User: The target is a metal-sulfur cluster assembly factor from Bacteria candidate phyla.

Target sequence: MEKKTKYNFGEKHLYYKILNRVLDPELGIGVADMGLIYDVKVDKKGFAHVVMTLTSMGCPLAPDIAADIDSIMRTTKGVKDVDIEVVWDPPWTPDKMKPEIKEMLFGC

Starting nanobody, numbered sequentially: QVQLQESGGGLVQAGGSLRLSCAASGQTPSGPSMGWFRQAPGKEREFVALIFSIRGNQYYADSVQGRFTISRDNAETTVYLQMNSLKPEDTAVYYCAAFVRDPNNFFKLYDYWGQGTQVTVSS

Reply: All structures and binding effects discussed here are computed predictions, not measurements.

User: The first trial is L109I, in the binder's CDR3. What does it do?

Reply: L109 rests against A67 and D70 on a target helix. With isoleucine, the modelled interface is essentially unchanged. The same two contacts remain, so the site seems to accept either hydrophobic shape. The starting design stays the reference for comparison.

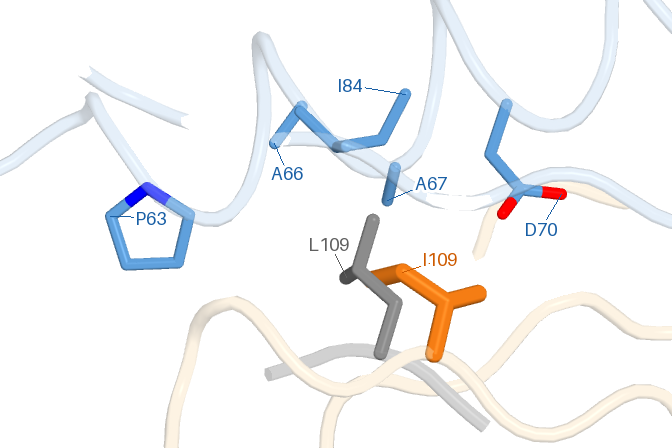
L109I beside target A67 and D70, with the old side chain gray, the new one orange and target residues blue. Each close-up shows one of several predicted models, with close polar atoms joined by dashes; only those that persist from model to model count as bonds in the text.

User: What about F52H, in CDR2?

Reply: F52 packs against the target's V22, D68 and I72. The modelled interface deteriorates sharply. Histidine reaches only D68, and the binder's L50 loses target I72. A polar ring probably suits this largely hydrophobic patch poorly.

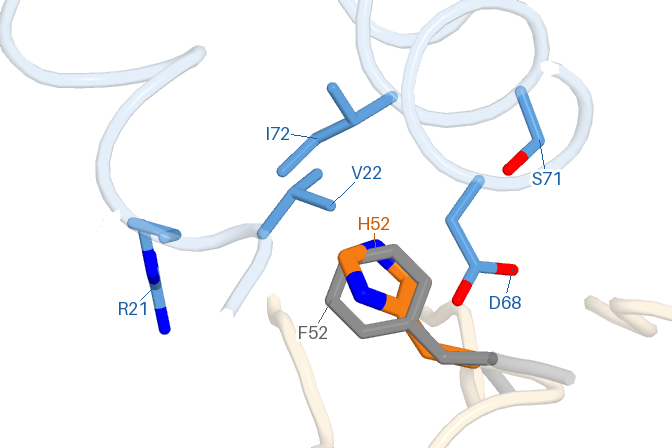
F52H with target V22, D68 and I72.

User: And I54P together with F99W?

Reply: In CDR2, I54 touches target P25, D64 and I65, and its backbone hydrogen-bonds to D68. In CDR3, F99 lies against target S71 and R74. The pair makes the modelled interface deteriorate. W99 keeps both partners, but P54 only grazes D64. The binder also loses hydrogen bonds from S33 and S53 and the salt bridge from D111. Proline has no backbone NH to donate, which may explain the damage around target D68, though neither mutation is tested alone.

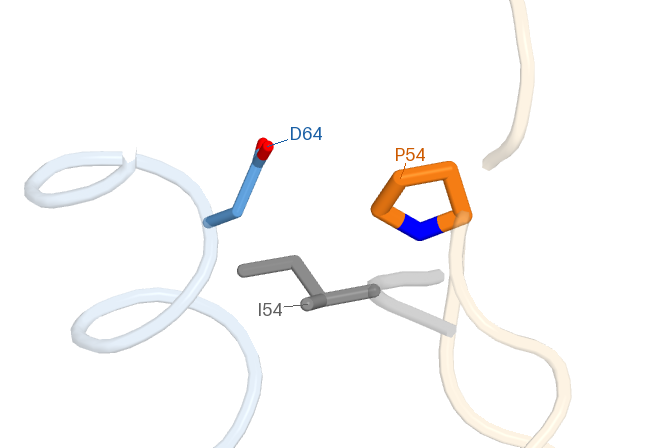
I54P near target D64, with the old binder laid onto the new pose.

User: What happens with L50S?

Reply: L50, in CDR2, sits against the target's helical S71 and I72. The modelled interface deteriorates badly, and the binder cannot be placed with confidence. Serine is probably too small and polar to replace leucine's packing.

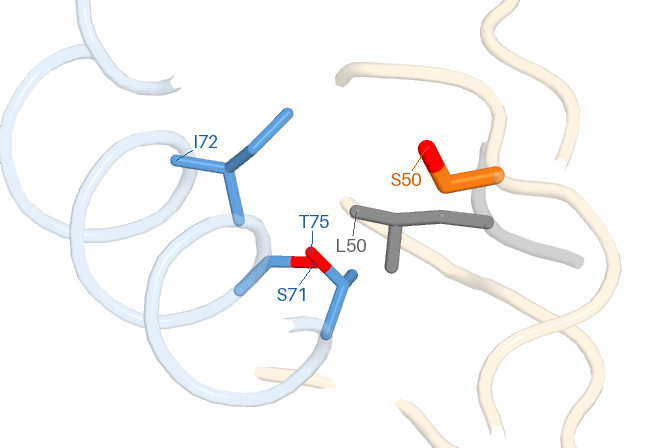
L50S with target S71, I72 and T75.

User: How does L50Q compare with the reference?

Reply: It replaces the same leucine against target S71 and I72, and the modelled interface deteriorates. Glutamine hydrogen-bonds to S71 but gives up I72. The binder's R55 and N57 gain contacts along a target loop, while S33 loses its bond to target D68 and D111 its salt bridge to target R74. The new polar contacts apparently do not make up for these losses.

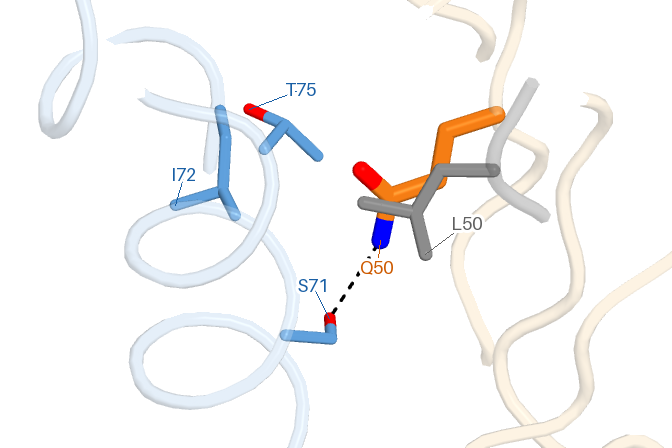
L50Q with target S71, I72 and T75.

User: What does F99H do on its own?

Reply: It changes the ring that covers target S71 and R74. Here the modelled interface deteriorates. Histidine touches both residues, and the binder even gains contacts elsewhere, so the contacts do not explain the result. A larger, less polar ring may cover this surface better.

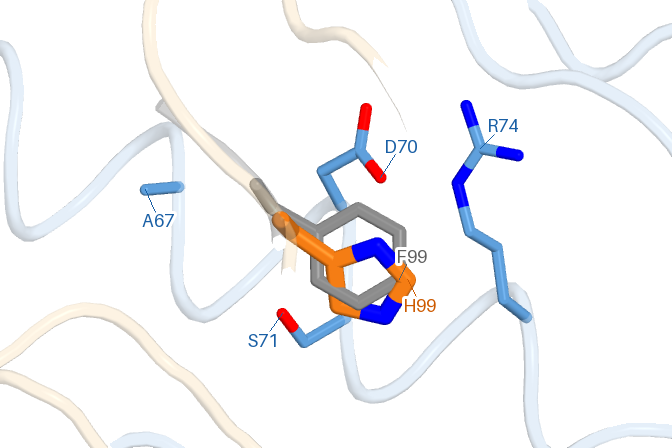
F99H with target S71 and R74.

User: And L50H?

Reply: Again the leucine on target S71 and I72 is replaced, and the modelled interface deteriorates. Like glutamine, histidine hydrogen-bonds to S71 and leaves I72. All three polar replacements fall short, suggesting that hydrophobic packing matters more here than a hydrogen bond. The starting design is still the reference.

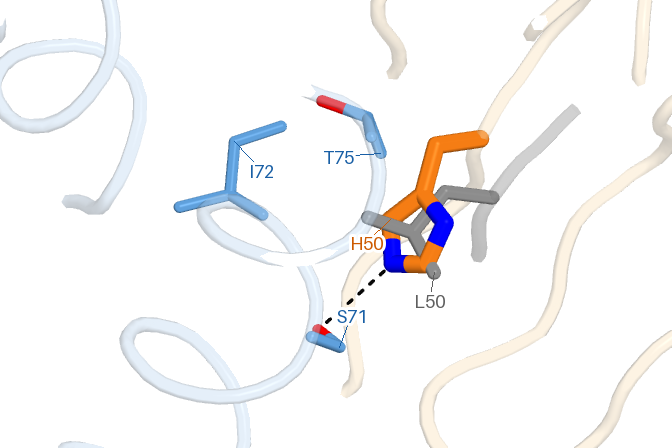
L50H with target S71, I72 and T75.

User: What about S33H, in CDR1?

Reply: S33 hydrogen-bonds to target D68 and S71. The modelled interface holds about level. Histidine keeps a bond to D68 and packs against A67, D68 and S71, while the binder's L109 gains a backbone bond to target R74. The added contacts may simply offset the lost bond. The mutation is not kept.

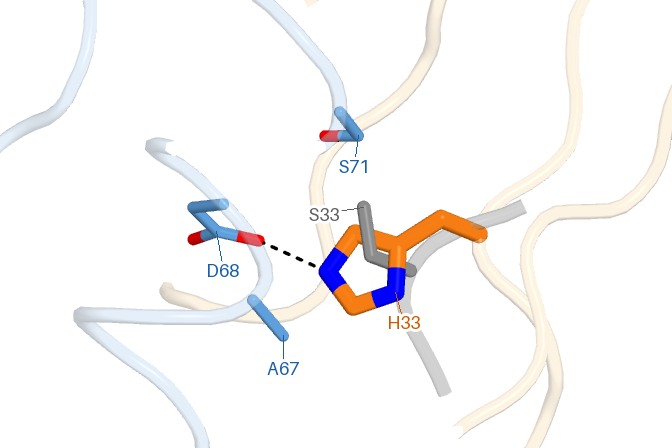
S33H with target A67, D68 and S71.

User: How does R101P fare, in CDR3?

Reply: R101 touches target P63 and forms a salt bridge with D64. The modelled interface improves, and this design becomes the reference. Proline keeps the P63 contact without the salt bridge. The contacts alone do not account for the gain, but proline may steady the loop, and exposed salt bridges often contribute little.

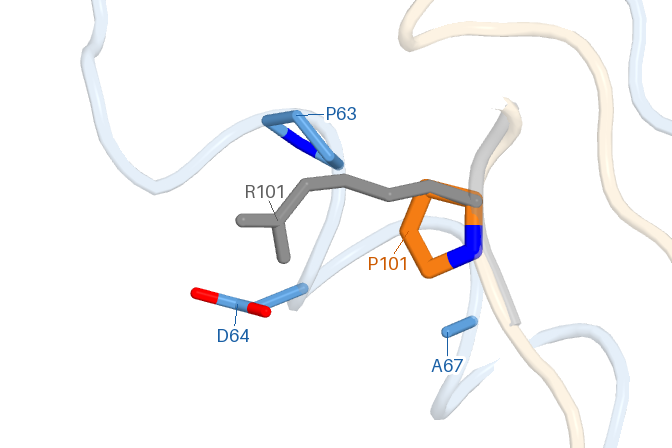
R101P with target P63, D64 and A67.

User: From there, what do S33G and P101Y do together?

Reply: In the new reference, S33 touches target A67 and hydrogen-bonds to D68 and S71, while P101 rests on target P63. The modelled interface deteriorates greatly. Tyrosine still meets P63, but glycine makes no stable contact, and the binder's S53 loses target D64. Both mutations could loosen their loops, and their effects cannot be separated.

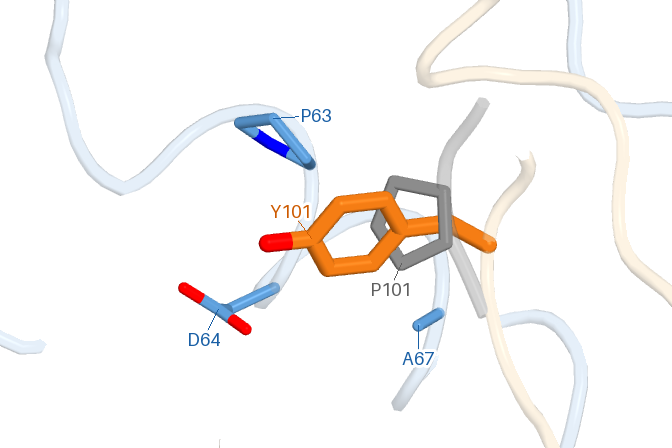
P101Y with target P63, D64 and A67.

User: And S33G with D111F?

Reply: Besides S33 on the target helix, this changes CDR3's D111, which forms a salt bridge with target R74 but also lies near the like-charged D81. There is a large deterioration in the modelled interface, and no reliable pose emerges. Removing polar anchors from two loops is a plausible cause, with neither mutation singled out.

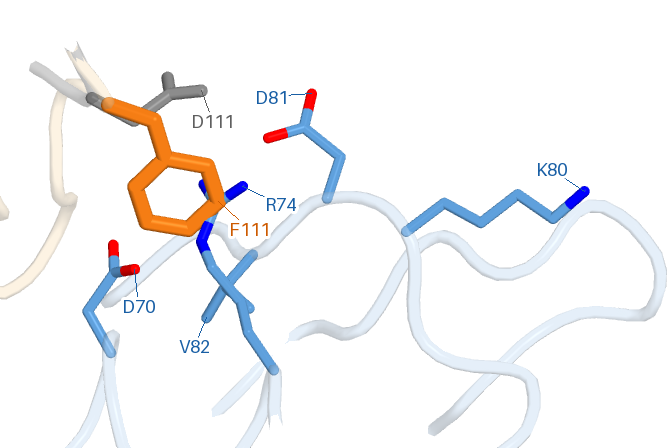
D111F near target R74 and D81, with the variant laid onto the earlier design's pose.

User: What about F52E with D111Y?

Reply: F52 now lies against target R21, V22, D68 and I72, and D111 pairs with target R74. The modelled interface deteriorates severely, leaving the binder's placement uncertain. Glutamate would bring a negative charge close to D68, and tyrosine cannot form the salt bridge. Either could be responsible.

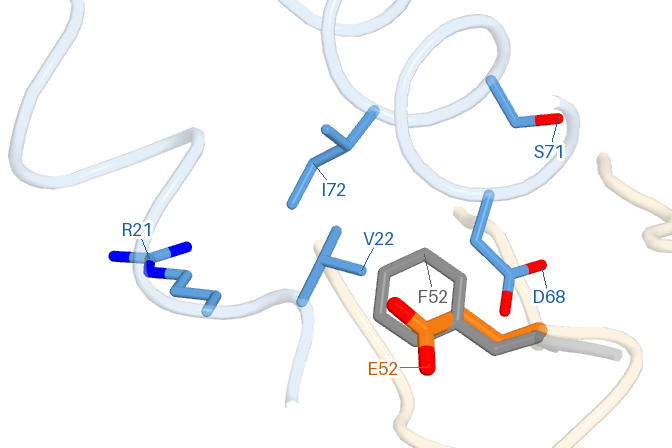
F52E with target R21, V22, D68 and I72.

User: What does S33P do alone?

Reply: It replaces the serine that touches target A67 and bonds to D68 and S71. The modelled interface shows no real change. Proline packs against all three, although the binder's S53, Y59 and P101 each lose a contact. Packing seems able to stand in for the hydrogen bonds. The reference still carries only R101P.

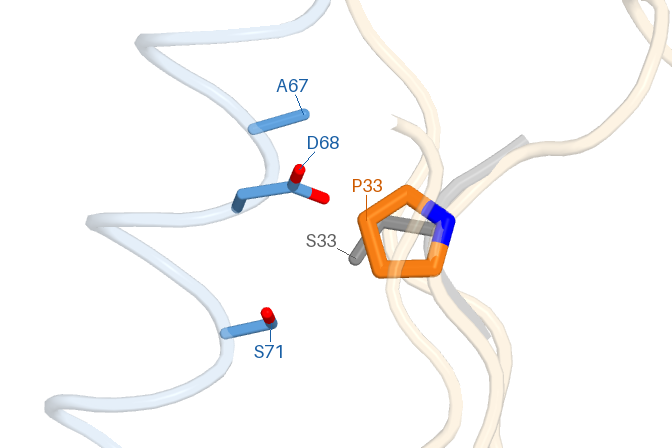
S33P with target A67, D68 and S71.

User: And L109V?

Reply: In this reference, L109 touches target A66, A67, D70 and I84. With valine the modelled interface improves, so L109V joins R101P in the reference. Valine keeps the three helix contacts and drops I84. Its shorter side chain may fit more comfortably against the helix, since isoleucine, also branched but larger, gives no gain in the starting design.

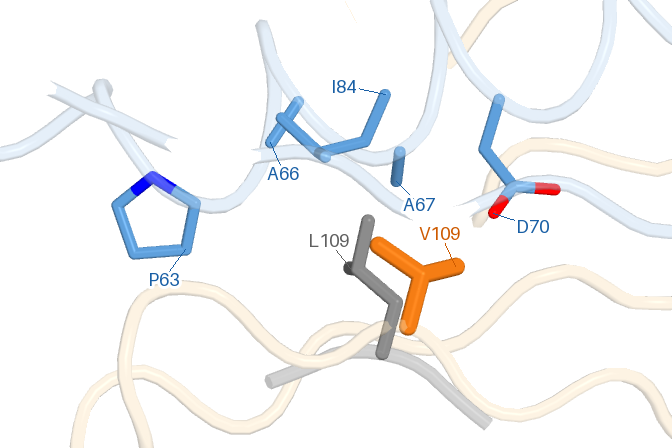
L109V with target A66, A67, D70 and I84.

User: What happens when S33P is combined with F52L?

Reply: S33 meets target A67, D68 and S71, and F52 meets target R21, V22, D68 and I72. The modelled interface improves, and both mutations enter the reference. P33 packs against serine's former partners, while L52 touches only D68. The binder's L50 gains target T75, and its I54 gains packing against D68. A smaller hydrophobic residue may let these neighbours settle closer. Histidine at 52 also touches only D68 in its earlier trial, which suggests that polarity is its problem. S33P alone is neutral on an earlier reference, but F52L is never isolated, so the gain belongs to the pair.

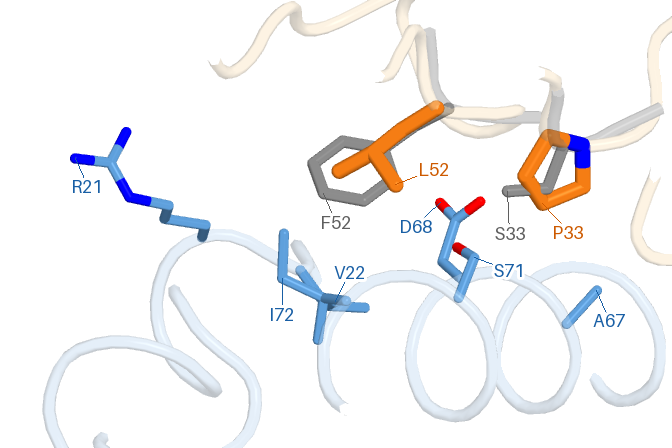
F52L and S33P with target V22, A67, D68, S71 and I72.

User: How about L52H with V109H?

Reply: L52 touches target D68, and V109 touches target A66, A67 and D70. The modelled interface deteriorates markedly. Yet H52 packs against V22, D68 and I72 and hydrogen-bonds to S71 and the D68 backbone. H109 keeps valine's partners and adds a bond to the A67 backbone. These extra contacts do not explain the outcome. Burying polar rings may cost more than their bonds return, consistent with F52H, though the share due to V109H is unknown.

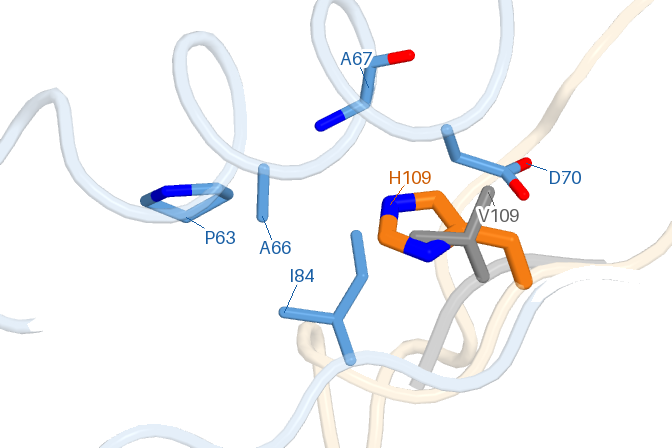
V109H with target A66, A67 and D70.

User: And I54T with Y59R, both in CDR2?

Reply: I54 packs against target L23, P25, D64, I65 and D68, with a backbone bond to D68. Y59 covers target I18, R21, I72 and T75. With this pair, the modelled interface deteriorates. Threonine adds hydrogen bonds to D68 and the L23 backbone but loses I65. Arginine bonds to T75 but puts a positive charge near R21. Lost hydrophobic packing, charge repulsion or both may be the cause.

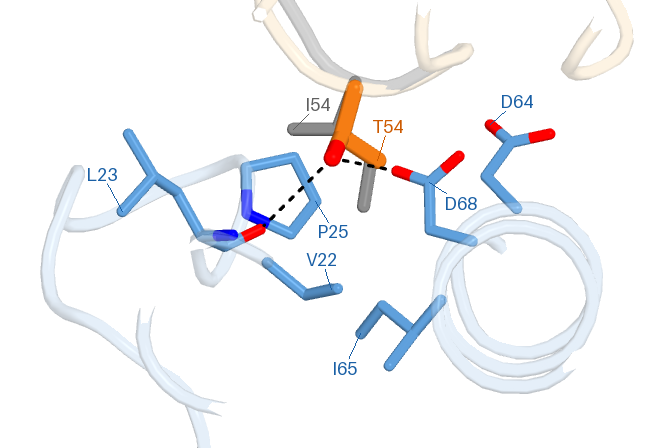
I54T with target L23, P25, D64, I65 and D68.

User: What do P33K and L52K do?

Reply: P33 lies against target A67, D68 and S71, and L52 also touches D68. The modelled interface deteriorates steeply, with no trustworthy pose. Although D68 is acidic, two long, positive side chains may crowd and repel each other in this closely packed region. Their separate effects are unknown.

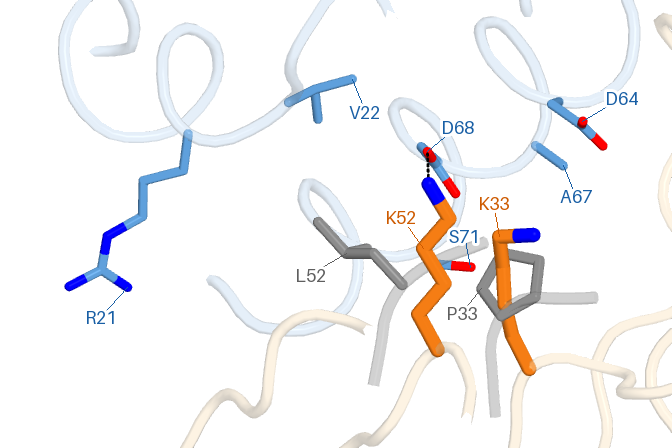
P33K and L52K with target V22, A67, D68 and S71.

User: Which design comes out best overall?

Reply: The reference carrying S33P, F52L, R101P and L109V. Its modelled interface is greatly improved over the start, and its pose is predicted with confidence.

Final sequence: QVQLQESGGGLVQAGGSLRLSCAASGQTPSGPPMGWFRQAPGKEREFVALILSIRGNQYYADSVQGRFTISRDNAETTVYLQMNSLKPEDTAVYYCAAFVPDPNNFFKVYDYWGQGTQVTVSS

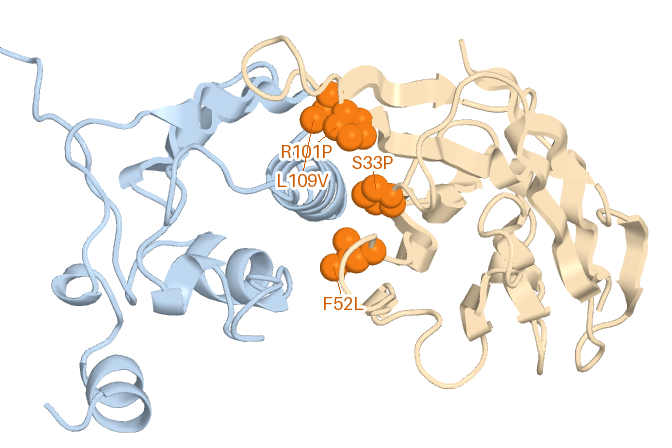
The whole final complex, with the target pale blue, the binder pale orange and side chains that differ from the start as orange spheres.

User: What does this target want from a binder?

Reply: The predictions favor close, mostly hydrophobic packing along the target helix from A62 to T75. On the binder, that means leucine at 50 against target S71, I72 and T75, and phenylalanine rather than histidine at 99 against target S71 and R74. Compact residues do well elsewhere: proline at 101, valine at 109, and proline at 33 paired with leucine at 52.

The best design also keeps I54 between the target's helix and its L23 to P25 loop, Y59 over target I18 and R21, and D111 paired with target R74. Mutations at these three positions appear only in pairs, so the case for each is less direct. The binder's backbone bonds to target D68 from positions 53 and 54 persist, as does the packing of F47 and F107, which are never varied.

The predictions disfavor polar residues at 50 and histidine at 52. With less certainty, they also disfavor charges at 52, glycine or lysine at 33, proline or threonine at 54, arginine at 59 and aromatic residues at 111. On this surface, extra hydrogen bonds are not expected to strengthen binding when they come at the expense of a good hydrophobic fit.